Substitutions in a minibinder against a MaoC family dehydratase

The target is a MaoC family dehydratase from a Deltaproteobacteria bacterium.

Target sequence: MTWEIDRSAIGQWGPETTLRVEYGKIREFARAIKDDNPAFTGDDALVPPTFLMTVAHWTEGATSGGVRAVKLDMRRLLHGEQEFEYLKPIRAGDVLRIRSRTKDVFEKQGSRGGNMLFVLMESECRNQRDEVVAYSRNTLIMTEGTVKA

Starting binder: RFYVPERIKFVVPPGLPYEDGTFRVRVEYTADGRTRELEVDVDREDFRPALESGDFELAAAILFHQALRELDDDYRFLR

All structures and outcomes described here were predicted by a model, and none was measured in an experiment.

Step 1. The binder received aspartate in place of Phe10, glutamine in place of Glu19 and tyrosine in place of Phe56. The modelled interaction got weaker, so the starting design remained the current lead. Phe10, on the binder's first strand, had packed against target Thr50, Gln82 and Phe84. Aspartate kept the backbone pairing with Gln82 and hydrogen-bonded to target His79, but lost that packing, a plausible cost. Neither other new residue held a contact.

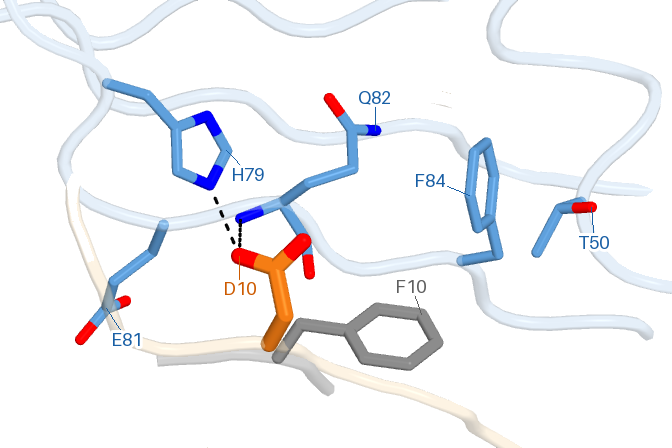
Aspartate in place of Phe10 near target Thr50, His79, Gln82 and Phe84, with the old side chain gray, the new one orange and target residues blue. Only one of the repeated predictions is pictured each time, with dashes for its possible hydrogen bonds; only those that persist from model to model count as bonds in the text.

Step 2. Phenylalanine in place of Ile8, with leucine in place of both Phe56 and Phe77, was predicted to be harmless, and the lead stood. Strand position 8 kept its hydrogen bonding to target Phe84, a backbone interaction open to either residue. The leucines made little or no contact.

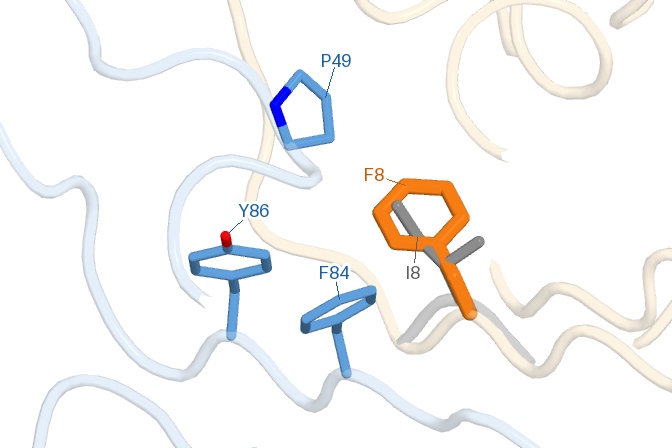
Phenylalanine in place of Ile8, with target Pro49, Phe84 and Tyr86.

Step 3. Arginine in place of Phe10, lysine in place of Val11 and asparagine in place of Val12 performed about as well as the lead in silico and were not kept. Arg10 gave up the ring's packing but hydrogen-bonded to the backbone of target Gly80, while positions 11 and 12 loosened from target Glu81 and Gly80. Binder Ile8 gained packing on target Phe84, perhaps compensating. Evidently the ring at position 10 was not indispensable.

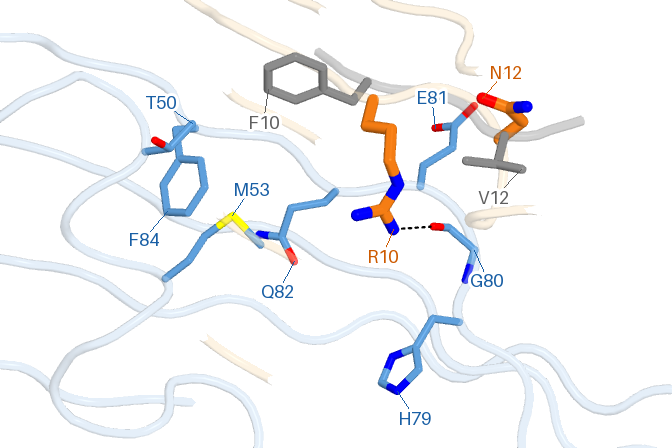
Arginine in place of Phe10 and asparagine in place of Val12, with target Thr50, Gly80, Gln82 and Phe84.

Step 4. The binder's loops took histidine in place of Val4, isoleucine in place of Tyr18 and phenylalanine in place of Tyr75. The calculation was indifferent, and the lead stayed. His4 retained target Leu46 and Tyr86 but lost Pro89, and position 75 left target Phe40 and Pro49. These loop contacts seemed to contribute little.

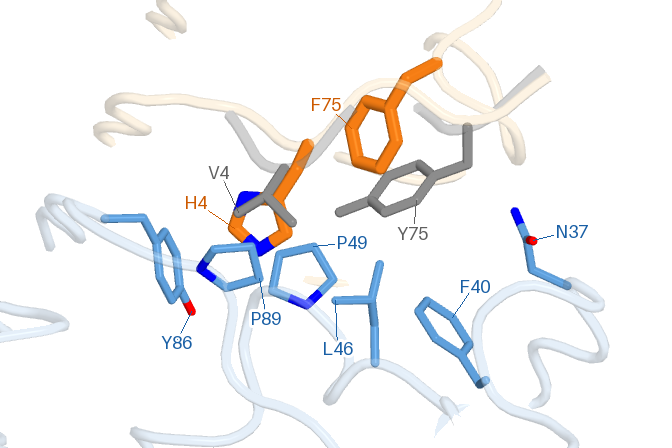
Histidine in place of Val4 and phenylalanine in place of Tyr75, with target Phe40, Leu46, Pro49, Tyr86 and Pro89.

Step 5. With glutamate in place of Lys9, aspartate in place of Glu19 and histidine in place of Ala61, the design was far less likely to bind, by the model, and was dropped. The complex could not be modelled reliably, so any explanation rests on the old contacts. Lys9 had formed a salt bridge with target Glu81, which glutamate might repel. Ala61, on the binder's second helix, had nestled against target Phe29 and Met53, where a ring might not fit.

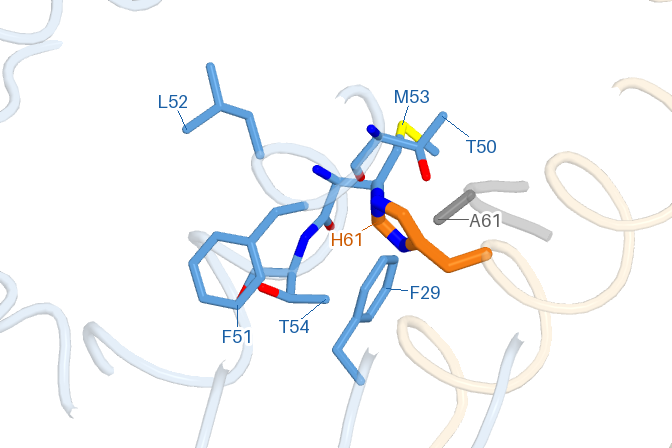
Histidine in place of Ala61, with target Phe29, Thr50, Met53 and Thr54.

Step 6. Histidine in place of Asp55, leucine in place of Phe56 and arginine in place of Leu68 left the modelled interaction about the same, and the lead with it. Leu68 had packed on target Pro49, which arginine only grazed, so that hydrophobic contact appeared dispensable. Positions 55 and 56 had little contact to lose.

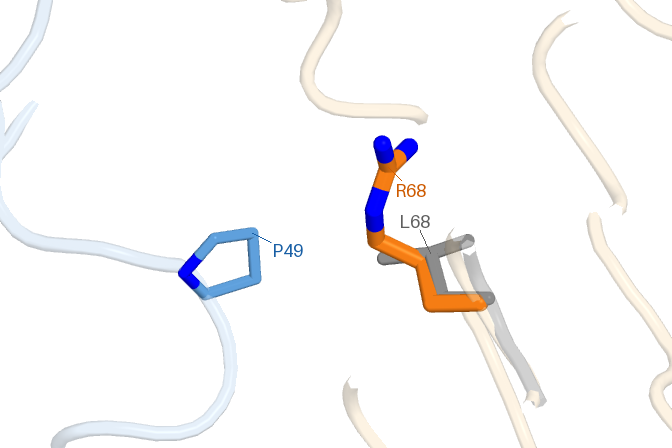
Arginine in place of Leu68, beside target Pro49.

Step 7. Lysine in place of Pro5, leucine in place of Phe77 and glutamine in place of Arg79 were neither favored nor disfavored by the calculation, and were set aside. Lys5 rested on target Leu87, and binder Tyr3 gained target Tyr86, Lys88 and Pro89, while binder Phe2 left target Ala39. Positions 77 and 79 stayed free. The binder's N-terminal loop seemed able to rearrange without net benefit.

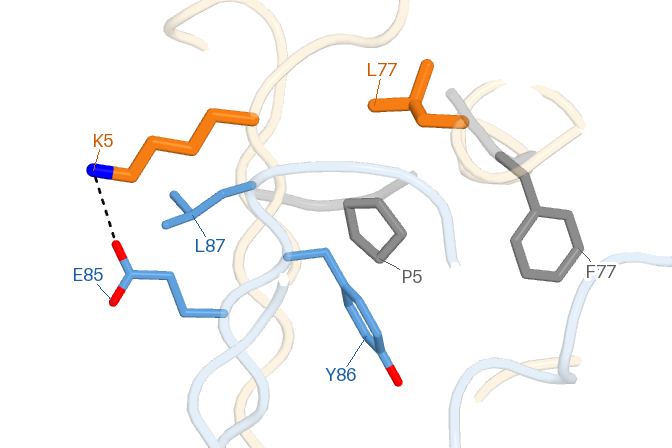
Lysine in place of Pro5 and leucine in place of Phe77, with target Glu85, Tyr86 and Leu87 and the old binder laid onto the new pose.

Step 8. The substitutions were arginine in place of Glu19, methionine in place of Phe56 and glutamine in place of Arg79. They were predicted to be harmless but did not displace the lead. Of the new residues, only Gln79 even brushed the target, at Asn37. Binder Lys9 lost its salt bridge to target Glu81, suggesting that this pair was not essential.

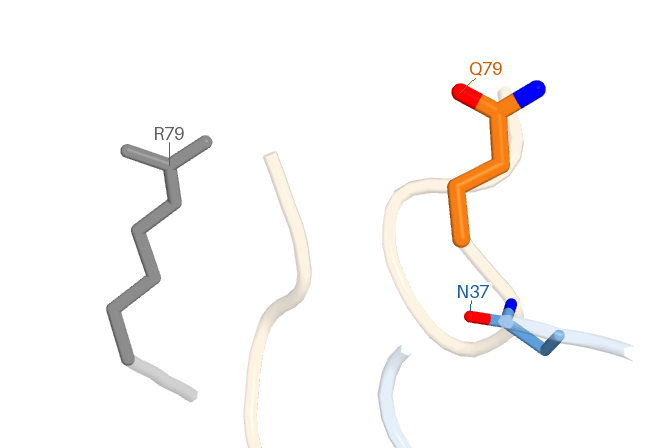
Glutamine in place of Arg79 near target Asn37, with the old binder laid onto the new pose.

Step 9. Alanine in place of Glu19, glutamate in place of Phe56 and proline in place of Glu57 roughly matched the lead in silico and were not retained. Binder Glu57 had hydrogen-bonded to the backbone of target His57, whereas proline only skimmed that residue and Met53. Proline is often tolerated in a helix's first turn, which may have applied here. Ala19 and Glu56 held no contact.

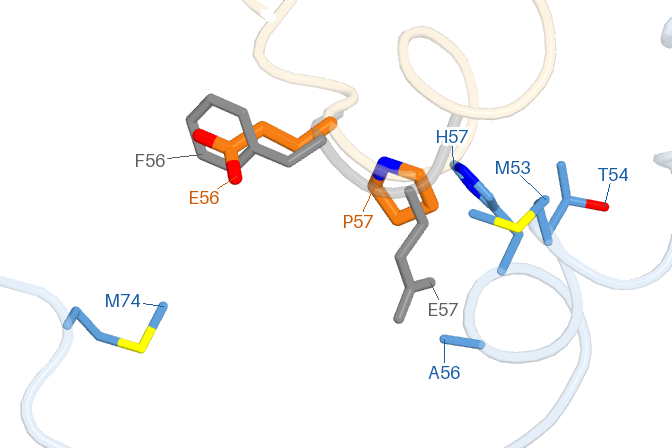
Proline in place of Glu57 and glutamate in place of Phe56, with target Met53, His57 and Met74.

Step 10. Valine in place of Phe10, serine in place of Glu19 and phenylalanine in place of Leu58 were disfavored by the calculation, leaving the lead unchanged. Binder Phe58 reached beyond leucine's partner, target Ala32, to Phe29, Thr54 and His57, but broader contact did not ensure a better result. Val10 kept only its backbone pairing with target Gln82. Like aspartate earlier, it may have been too short to replace the ring, whereas the longer arginine had been tolerated.

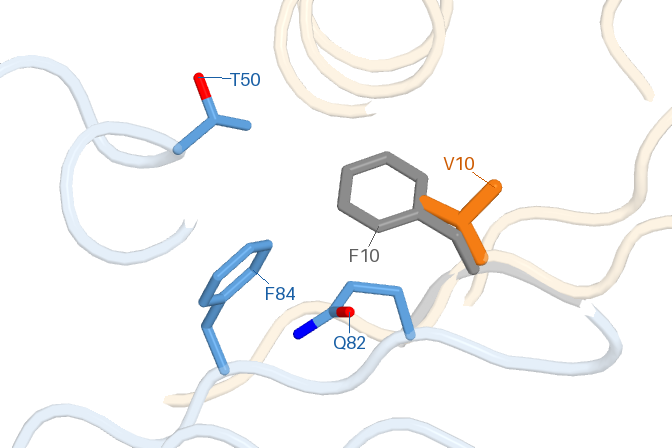
Valine in place of Phe10, with target Thr50, Gln82 and Phe84.

Step 11. A variant with valine in place of Lys9, leucine in place of Ala61 and isoleucine in place of Leu68 underperformed in silico and was discarded. Val9 still lay against target Glu81 and Glu83 but could form no salt bridge, and Ile68 loosened from target Pro49. Leu61 traded target Met53 for Ile33, which binder Ile62 lost. This suggested crowding at position 61, even by a hydrophobic side chain.

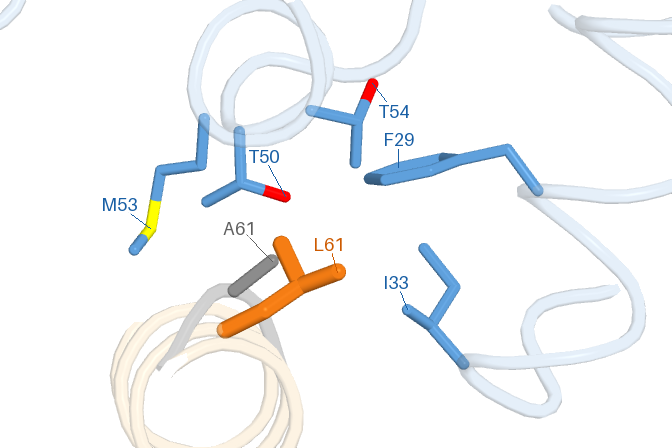
Leucine in place of Ala61, with target Phe29, Ile33 and Met53.

Step 12. Aspartate in place of Glu6, proline in place of Glu57 and methionine in place of Arg69 made the modelled interaction stronger, and this design became the current lead. Asp6 preserved the backbone pairing with target Tyr86. Met69 still packed on target Asp35 but lacked arginine's hydrogen bond to the backbone of target Lys34, while binder His65 gained target Pro49. Pro57 made only light contact and had appeared in a neutral variant before. The contacts did not clearly explain the gain.

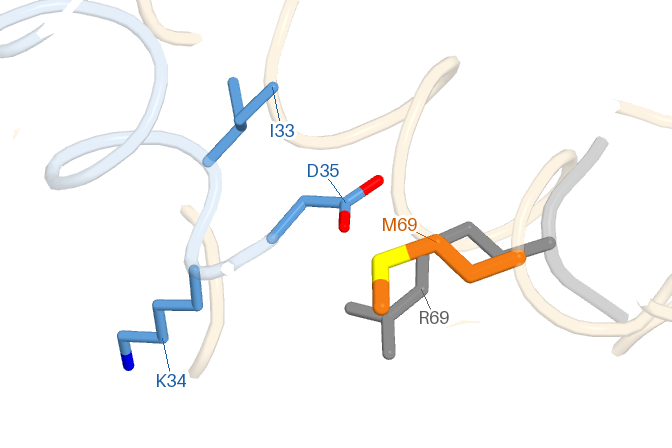
Methionine in place of Arg69, with target Ile33, Lys34 and Asp35.

Step 13. Arginine in place of Lys9, lysine in place of Ala61 and valine in place of Phe77 were predicted to be very harmful, so the step 12 lead stayed. Arg9 preserved the salt bridge with target Glu81, and position 77 lost its contact with target Pro49. Lys61 kept target Met53 but lost Phe29, and the binder shifted on the target. A long, charged side chain in alanine's snug hydrophobic site was the likeliest cause.

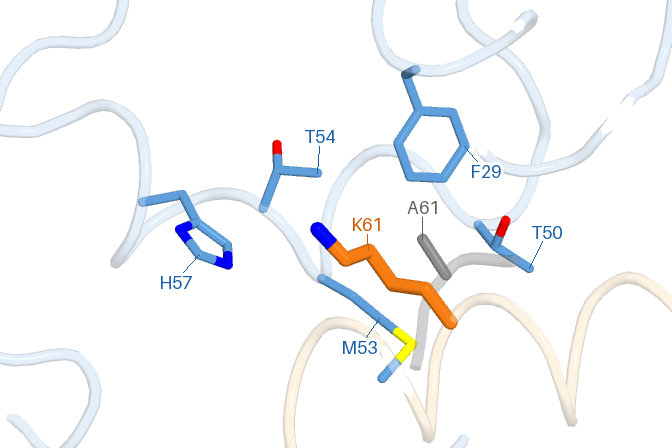
Lysine in place of Ala61, with target Phe29, Thr50, Met53 and Thr54.

Step 14. The binder took histidine in place of Phe10, glutamine in place of Ala61 and lysine in place of Leu68. The calculation strongly disfavored the set, and it was dropped. No trustworthy binding arrangement emerged. Positions 10 and 68 had each tolerated arginine, so suspicion again fell on enlarging Ala61 against target Phe29 and Met53.

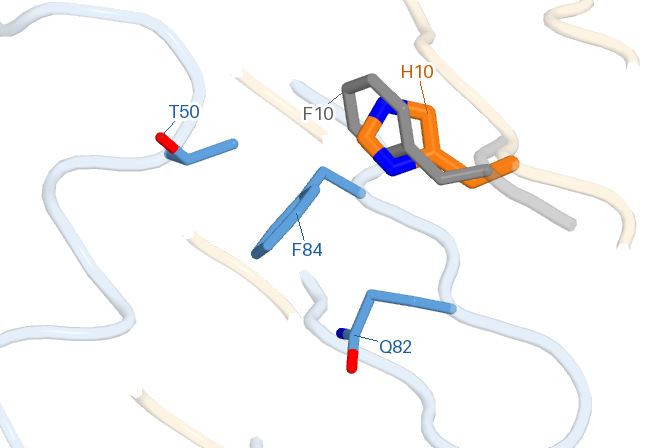
Histidine in place of Phe10, with target Thr50, Gln82 and Phe84.

Step 15. With valine in place of Pro5, threonine in place of Pro57 and tyrosine in place of Ala60, the design outperformed the current lead in silico and replaced it. Thr57 packed on target Met53 and hydrogen-bonded to target Trp58. Ala60 had only grazed Met53, but tyrosine's broad ring lay against target Trp58 and His79. Val5 made little contact, though binder Phe2 moved onto target Tyr86, Leu87 and Lys88. The new helix contacts plausibly helped, but no substitution was tested alone.

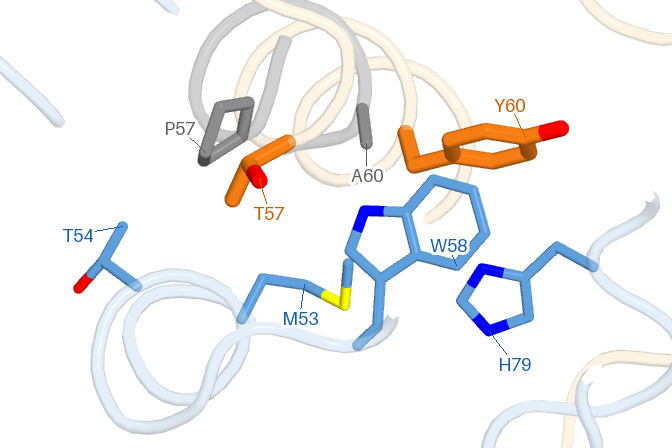
Threonine in place of Pro57 and tyrosine in place of Ala60, with target Met53, Trp58 and His79.

Step 16. Leucine in place of Val4, lysine in place of Ala31 and glutamine in place of Phe64 left the design less likely to bind, by the model, and were not kept. Positions 4 and 31 held no contact before or after. Phe64 had spanned target Met53, His79 and Gln82, while glutamine retained only Gln82. Losing that aromatic packing was the probable cost.

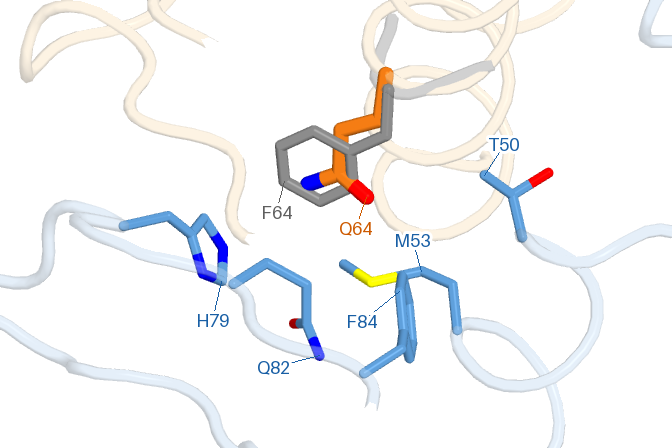
Glutamine in place of Phe64, with target Met53, His79 and Gln82.

The best design was the lead from step 15, which the calculation favored far above the start. It carried Val5, Asp6, Thr57, Tyr60 and Met69.

Final binder: RFYVVDRIKFVVPPGLPYEDGTFRVRVEYTADGRTRELEVDVDREDFRPALESGDFTLAYAILFHQALMELDDDYRFLR

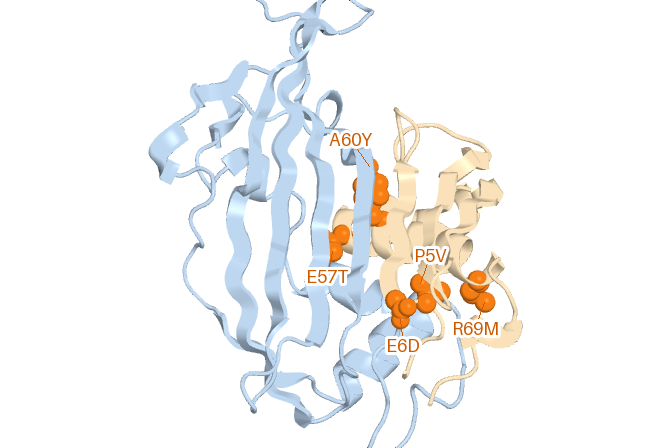
The whole final complex, with the target pale blue, the binder pale orange and side chains that differ from the start as orange spheres.

The predictions favored a binder that paired a strand with the target's Gly80 to Tyr86 segment and laid a helix alongside. On the strand, binder positions 6, 8, 10 and 12 supplied backbone hydrogen bonds. Arg7 and Lys9 complemented target Glu81, Glu83 and Glu85, although Arg7 was never varied and the Lys9 salt bridge could be spared. Position 10 fared best with phenylalanine or arginine, and poorly in variants with aspartate, valine or histidine.

On the binder's helix, the predictions favored small Ala61 against target Phe29 and Met53, aromatic Tyr60 and Phe64 over target Trp58, His79 and Met53, and hydrogen-bonding Thr57. Leu58 and Ile62 supplied aliphatic packing on target Ala32, and the unvaried His65 hydrogen-bonded to target Asp35 and Thr50. Binder positions 19, 56 and 79 tolerated change. The predictions argued against losing the ring at position 64 and, most consistently, against enlarging Ala61, though each was always changed alongside other residues.